A binder for this site had to solve a mixed chemical problem: covering exposed hydrocarbon side chains while accommodating the charges and backbone polar groups between them. The target was large ribosomal subunit protein uL23 from the Patescibacteria group, possibly a single domain of it, and the binder was an 80-residue helical minibinder.

Target sequence: MNSVLKKPILTEKTMQLASRGVFTFEVDAQADKRRIAGSVAGMYKVSVREVRTVIMHGKSRRTGKRRSVIRKPDWKKAFVRLADGQTIDAFQIGQADEKK

Starting binder sequence: HHDDEGLSPEERLRRRIIRRLRKLKRKIGFLIFASNQRIQQIKKAGEGEENKKMIKLLRKIIEILKEIIEILKEIVRALQ

The predicted pose of the binder on its target:
């Protein structure tokens, strides 16, 4: 019921990964690789070759004297590799400007 | 890139515009993703006539968003 894929991560680096068939998402922290693969495959009708996940610790910054450390919640990042020739359209904004 | 000193006012404006255009492209990418997610939610809700119309509308929105991305790419290329 709840979406496993929370949002695409759209940066210069992830766009380069997308040109190599690897698509990067923020996902539900409780989602395992199987749920992530199923969600991507079902949403985009693609074949998922591999899913890697990593827990990202919220960025902490010293922002002032009294705000010594403000820690954001942990979140999960997923790297989803698709079968050759398959893409996800949200990631077509980068240098995939020329068809390739 | 943080270093704007030594650039003419015209070049500083050009770089600022390019950065804003790239940011806009990323926002559109997020909208495409959200629209695809909405389509999936509607498909799970059933195949009523209203649902078919909404999916068709969302697909048209995605196509328009893709066209906007292509225009933005052309503008950035022309500014560089």
């Amino acid at each position: 019921m709840n979406s496993v894929l929370k949002k695409p991560i759209l940066t210069e680096k992830t766009m380069q990964l997308a040109s190599r068939g690897v698509f990067t998402f923020e996902v539900d922290a409780q989602a395992d690789k199987r749920r992530i693969a199923g969600s991507v495959a079902g949403m985009y009708k693609v074949s998922v070759r591999e899913v890697r996940t990593v827990i990202m610790h919220g960025k902490s910054r010293r922002t002032g004297k009294r705000r010594s450390v403000i820690r954001k919640p942990d979140w999960k990042k997923a790297f989803v590799r698709l079968a050759d020739g398959q893409t996800i359209d949200a990631f077509q904004i980068g240098q995939a400007d020329e068809k390739k | 890139h943080h270093d704007d000193e030594g650039l003419s006012p015209e070049e500083r404006l050009r770089r600022r515009i390019i950065r804003r255009l790239r940011k806009l492209k990323r926002k559109i990418g997020f909208l495409i993703f959200a629209s695809n997610q909405r389509i999936q939610q509607i498909k799970k809700a059933g195949e009523g006539e209203e649902n078919k119309k909404m999916i068709k509308l969302l697909r048209k929105i995605i196509e328009i968003l893709k066209e906007i991305i292509e225009i933005l790419k052309e503008i950035v290329r022309a500014l560089q």

All structures and binding outcomes here were predicted by computer, and none was measured.

The binder's first helix lay across the target's Pro8, Leu10, Met43 and Tyr44, and both its first and second helices met the target's Asp89 and Ile93. Each mutant was made from the best design so far, the incumbent, and compared with it.

## Mutant 1: K73H

As a result of K73H, predicted affinity was neither gained nor lost. On the binder's second helix, Lys73 had hydrogen bonded to the backbone of the target's Gln92, rested on Ile93 and formed a salt bridge with Asp97. Histidine exchanged all this for contact with Ala96. The lysine's interactions therefore seemed dispensable, as exposed polar contacts often are when water competes for them. The starting design remained the incumbent.

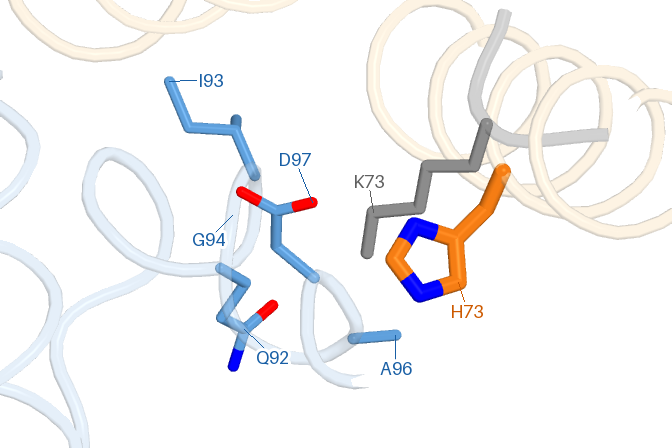
K73H, with the old side chain in gray, the new one in orange, and target residues including Gln92, Ile93, Ala96 and Asp97 in blue. Throughout, dashed lines are the polar contacts of just the one model drawn; only those that persist from model to model count as bonds in the text.

## Mutant 2: R26L

Binding after R26L was predicted to be far worse than the incumbent's. Arg26, on the binder's first helix, had lain against the target's Leu10 and Ile93. Leucine might seem a natural partner for these, yet the mutant could not be placed reliably on the target. Arginine offers a long, flexible hydrocarbon stem with a charged tip, and a shorter, branched, neutral residue apparently could not stand in for it. Arg26 stayed.

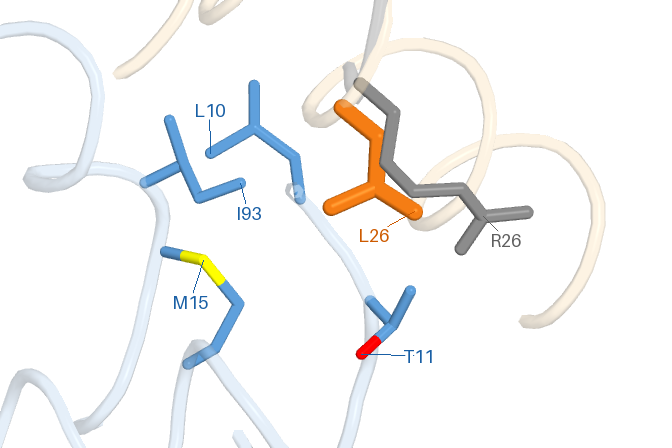
R26L beside the target's Leu10, Thr11, Met15 and Ile93.

## Mutant 3: F30H

Taken alone, F30H was expected to tighten binding. On the first helix, Phe30 had contacted the target's Pro8, whereas His30 contacted both Pro8 and Leu10. Histidine kept a flat ring to lay against proline, and its smaller, more polar ring may have fitted this spot better. This mutant became the incumbent.

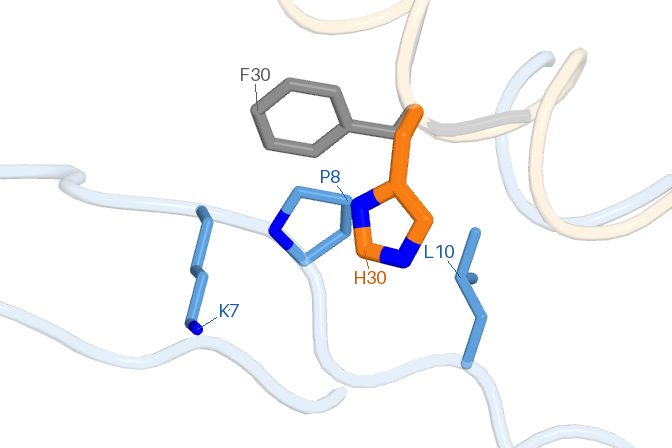
F30H with the target's Lys7, Pro8 and Leu10.

## Mutant 4: I32V

The I32V mutant's computed affinity was lower than the incumbent's. Both side chains, at this first-helix position, touched the target's Asp89 and Ala90, so a change of partners did not explain the loss. Valine is one carbon shorter and perhaps filled the space less snugly. Ile32 was retained.

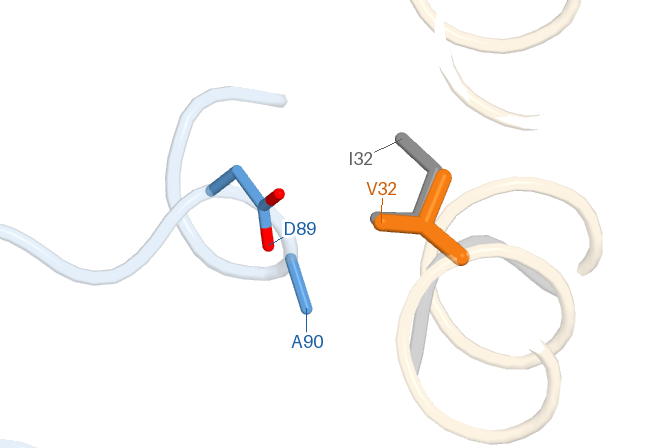
I32V next to the target's Asp89 and Ala90.

## Mutant 5: H30N

H30N weakened predicted affinity. The binder's His30 had sat against the target's Pro8 and Leu10, while asparagine only grazed them. Asparagine can mimic some of histidine's hydrogen bonding but lacks its ring surface. Together with F30H, this suggested that polarity alone was insufficient and that a compact ring suited the position. His30 stayed.

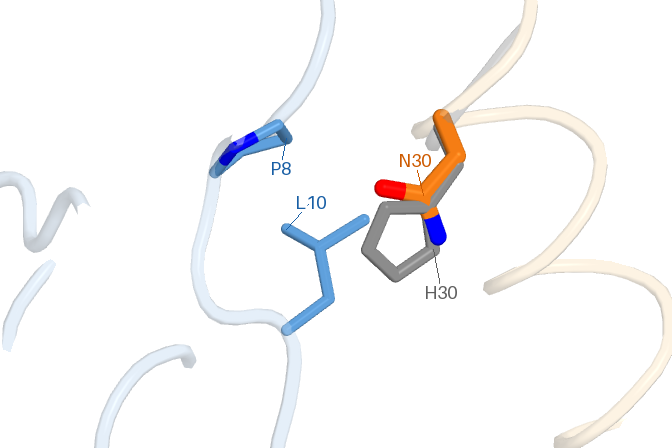
H30N with the target's Pro8 and Leu10.

## Mutant 6: F33I

As a result of F33I, much of the predicted affinity was lost. The binder's Phe33 had occupied the center of the interface, touching the target's Leu5, Lys6, Lys7, Pro8, Phe25 and Met43. With isoleucine, no dependable bound arrangement emerged. Isoleucine is hydrophobic too, but it branches near the backbone and probably lacked the reach and flat face to fill this hollow. The replacement was dropped.

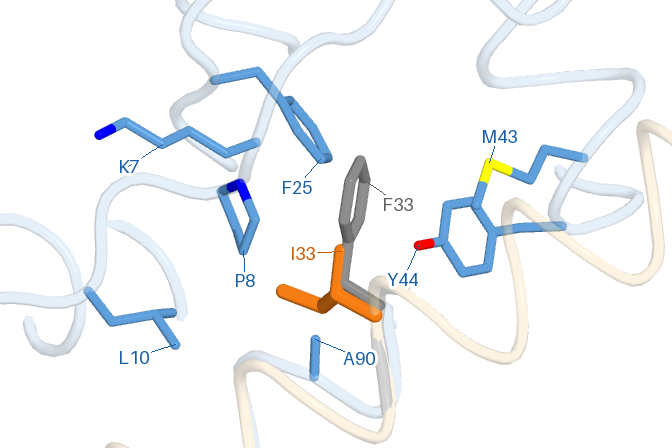
F33I overlaid on the earlier design's pose, among target residues including Pro8, Phe25, Met43 and Tyr44.

## Mutant 7: N36H

Binding after N36H was modelled as better than the incumbent's. Asn36, on the first helix, had hydrogen bonded to the target's Asp89. Histidine preserved that bond and added packing against Met43, Tyr44 and Asp89, although the binder's Phe33 lost touch with Met43. A ring that can also donate a hydrogen bond plausibly suited a spot where a carboxylate adjoins nonpolar surface. The new incumbent carried His30 and His36.

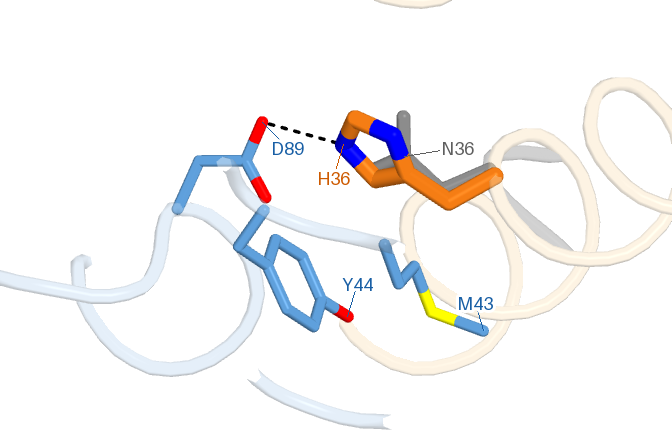
N36H with the target's Met43, Tyr44 and Asp89.

## Mutant 8: G29Y+Q37Y+Q40L

The G29Y+Q37Y+Q40L mutant was expected to bind far less tightly than the incumbent. Along the first helix, Gly29 had lightly brushed the target's Leu10, Ala90 and Ile93, Gln37 had hydrogen bonded to Ser3 and the Leu5 backbone, and Gln40 had rested on Met43. The mutant had no convincing docked structure. Tyrosine may have crowded the narrow gap over the glycine, but blame could not be assigned among simultaneous replacements. None was kept.

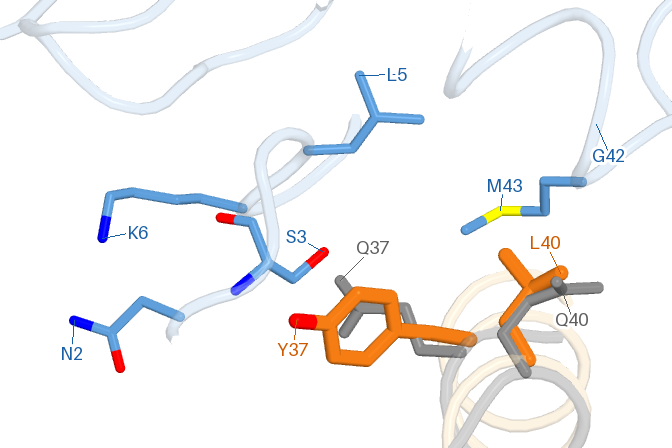
Q37Y and Q40L overlaid on the earlier design's pose, near target residues including Ser3, Leu5 and Met43.

## Mutant 9: K25L+Q40A+K73Q

The computed affinity of K25L+Q40A+K73Q was about the same as the incumbent's. On the first helix, Leu25 kept the lysine's packing on the target's Ile93 but gave up a hydrogen bond to that residue's backbone and a salt bridge to Asp97. Ala40 no longer reached Met43. Gln73 left Ile93 and hydrogen bonded to the backbones of Gln92 and Gln95. Either the lost contacts mattered little or gains offset them. The incumbent stood.

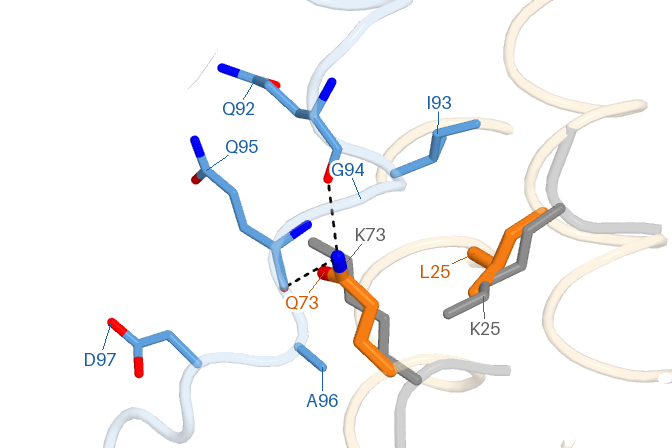
K73Q and K25L along the target's segment from Gln92 to Asp97.

## Mutant 10: K25L+Q40F+I69V

K25L+Q40F+I69V improved predicted affinity. Leu25 again kept only the packing on the target's Ile93, and Val69, on the second helix, touched Ile93 as isoleucine had. Where Gln40 had met only Met43, Phe40 covered Gly42 as well, and the binder's Phe33 regained contact with Met43.

A glycine leaves an open patch on a helix that an aromatic ring can cover, which made Phe40 an attractive explanation. No mutant isolated it, however, so the gain belonged to the set. All three replacements entered the incumbent.

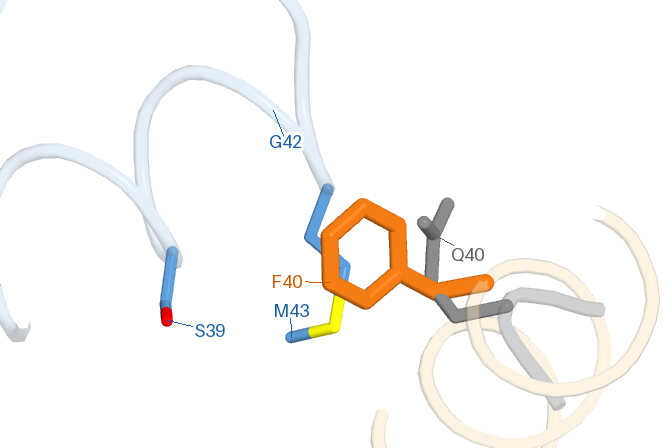
Q40F with the target's Ser39, Gly42 and Met43.

## Mutant 11: L25S+G29E+Q80L

As a result of L25S+G29E+Q80L, predicted affinity fell sharply, and the binder's placement became uncertain. Serine removed most of the side chain that had met the target's Ile93. Glutamate put bulk and charge where Gly29 had faced Leu10, Ala90 and Ile93, all nonpolar. Gln80, at the binder's end, had made no lasting contact. The first two replacements were the likelier culprits, though neither was tested alone. The set was discarded.

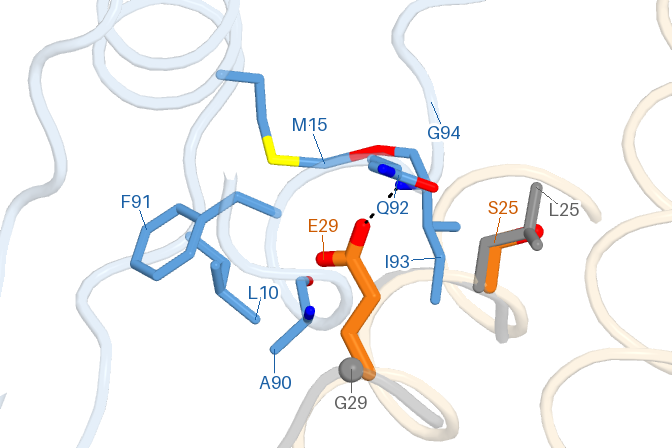
G29E and L25S near target residues including Leu10, Ala90 and Ile93.

## Mutant 12: K23R+K73Q+V76I

Binding after K23R+K73Q+V76I was predicted to be on par with the incumbent's. Position 23 on the first helix and position 76 on the second had no persistent target contact before or after. Gln73 traded the lysine's packing on the target's Ile93 and bond to the Gln92 backbone for a bond to the Ile93 backbone. These changes at the margin seemed to matter little, and none was adopted.

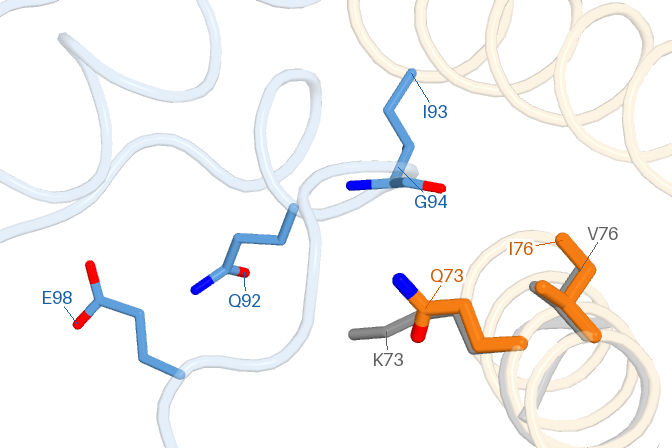
K73Q and V76I with the target's Gln92, Ile93, Gly94 and Glu98.

## Mutant 13: R26K

Taken alone, R26K was expected to leave binding about as tight as before. Lysine lay against the target's Leu10 and Ile93 just as arginine had. Set beside R26L, this suggested that the position needed a long, flexible, positively charged side chain, though not arginine specifically. Length and charge could not be separated, since leucine had changed both. The incumbent kept Arg26.

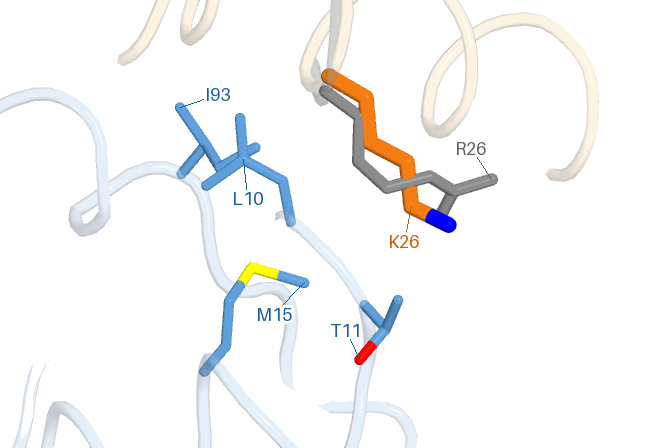
R26K beside the target's Leu10, Thr11, Met15 and Ile93.

## Mutant 14: Q37R

The Q37R mutant's modelled affinity roughly matched the incumbent's. The binder's Gln37 had hydrogen bonded to the backbone of the target's Leu5. Arginine kept that bond, added others to Ser3 and the Lys6 backbone, and touched Met43. The extra contacts brought no evident gain, perhaps because ordering a long side chain and stripping away its water cost as much as they returned. Gln37 stayed.

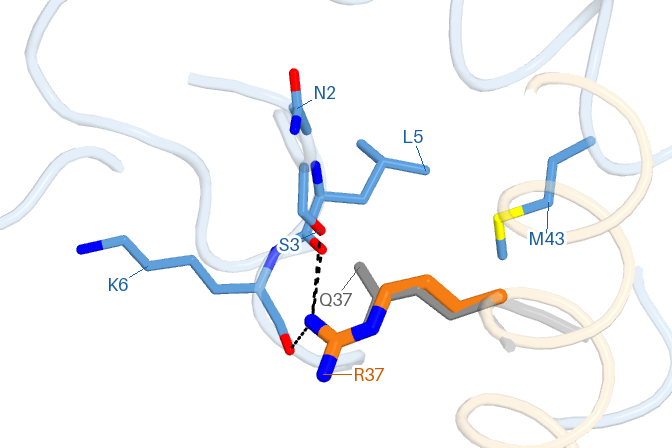
Q37R with target residues including Ser3, Leu5, Lys6 and Met43.

## Mutant 15: I32L+F33Y+F40L

I32L+F33Y+F40L greatly weakened predicted affinity. Leu32 still touched the target's Asp89 and Ala90. Tyr33 retained most of the phenylalanine's partners but hydrogen bonded to the Leu5 backbone instead of packing against that residue. Leu40 held Met43 and lost Gly42, while the binder's His36 lost its packing on Asp89. Although each replacement looked conservative, together they may have spoiled a close fit. Their separate effects were unknown, and none was carried forward.

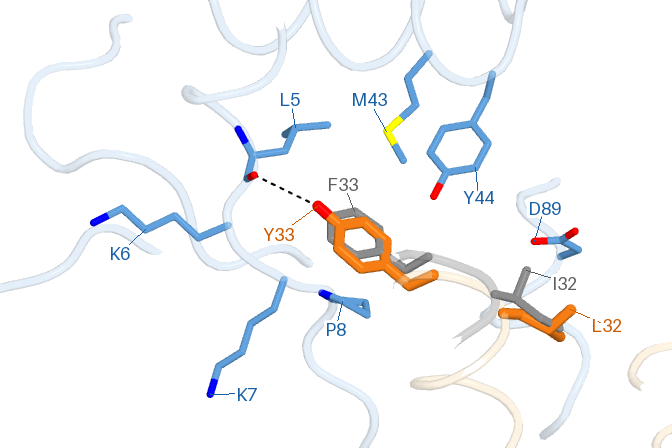
F33Y and I32L among target residues including Leu5, Pro8, Met43 and Asp89.

## Mutant 16: K73T

With K73T, affinity was predicted to be neither gained nor lost. Threonine abandoned the lysine's contacts with the target's Gln92 and Ile93 and settled against Gln95 and Ala96. Elsewhere, the binder's Arg22 gained a salt bridge to Asp97, Val76 touched Ala96, and Arg77 hydrogen bonded to the Gln95 backbone. This end of the target appeared able to adopt several comparable arrangements. Lys73 remained.

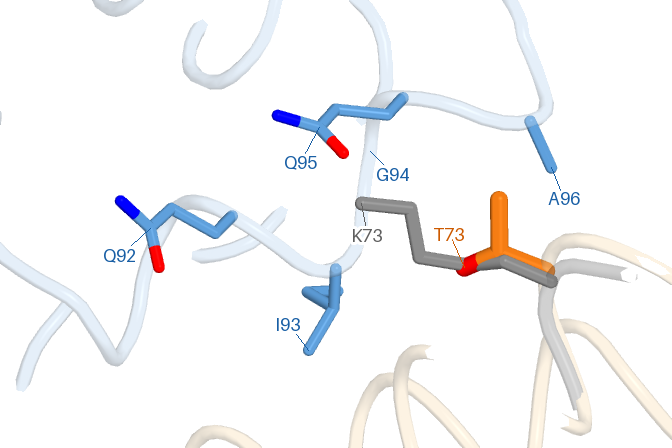
K73T along the target's segment from Gln92 to Ala96.

## Mutant 17: G29F+F33I+Q80H

Binding after G29F+F33I+Q80H was computed to be far worse than the incumbent's, with no trustworthy bound structure. The binder's Gln80 had lacked a stable contact, Gly29 had skimmed the target's Leu10, Ala90 and Ile93, and Phe33 had filled the central hollow. Because F33I had already been very damaging alone, it could have accounted for the whole loss. A new ring at position 29 did not rescue it, and the set was dropped.

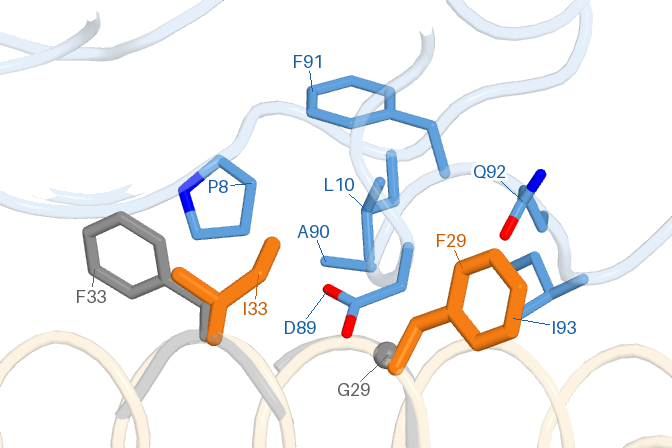
F33I and G29F overlaid on the earlier design's pose, near target residues including Pro8, Leu10, Ala90 and Ile93.

## Mutant 18: V76A

Taken alone, V76A was expected to bind about as tightly as the incumbent. Neither valine nor alanine at this second-helix position held a regular contact with the target, so trimming the side chain presumably removed nothing the interface relied on. The incumbent was unchanged.

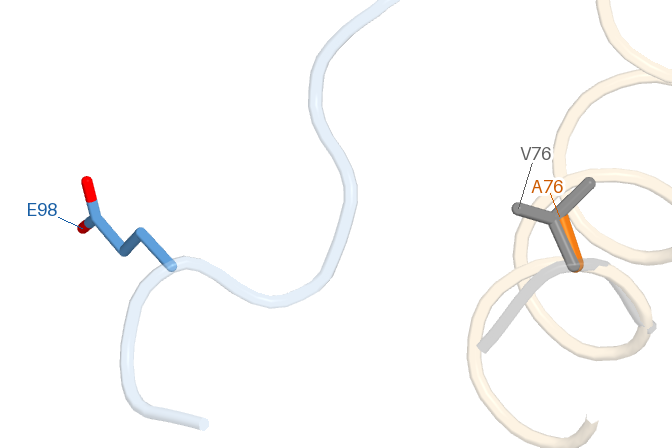
V76A with the target's Glu98.

## What the predictions favored

The best design was mutant 10, which carried K25L+F30H+N36H+Q40F+I69V relative to the start. Its predicted binding was far better than the starting design's, and its interface was modelled with confidence.

Final binder sequence: HHDDEGLSPEERLRRRIIRRLRKLLRKIGHLIFASHQRIFQIKKAGEGEENKKMIKLLRKIIEILKEIVEILKEIVRALQ

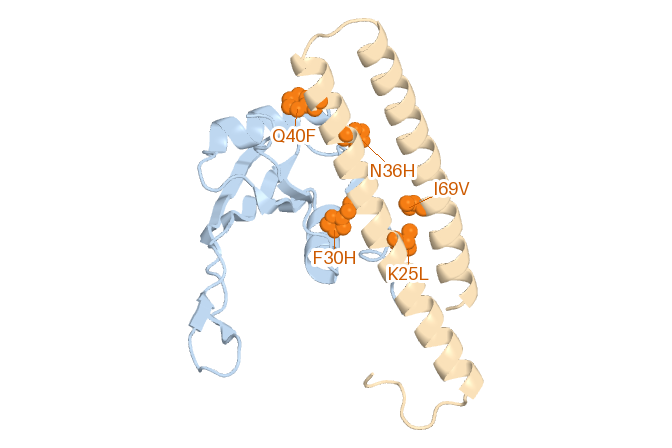
The whole final complex, with the target in pale blue, the binder in pale orange and the side chains that differ from the start as orange spheres.

The predictions favored an interface carried by the binder's first helix. Its center was Phe33, set among the target's Leu5 to Pro8, Phe25 and Met43. Around it they favored histidine at 30 against Pro8 and Leu10, histidine at 36 to pack on Tyr44 and hydrogen bond to Asp89, isoleucine at 32 against Asp89 and Ala90, and arginine or lysine at 26 across Leu10 and Ile93. Phe40 over Gly42 and Met43, with Leu25 and Val69 on Ile93, was supported only as a group. The binder's Lys66 paired with Asp89 but was never varied.

Binder positions 73 and 76 tolerated varied side chains, and extra hydrogen bonds from position 37 brought no predicted benefit. The replacements to avoid were leucine at 26, asparagine at 30, valine at 32 and isoleucine at 33. Gly29 seemed safest left alone, since every mutant that enlarged it fared far worse, although always alongside other replacements. Overall, the predictions favored well-fitted rings and close packing on the target's nonpolar patches over additional polar contacts at the rim.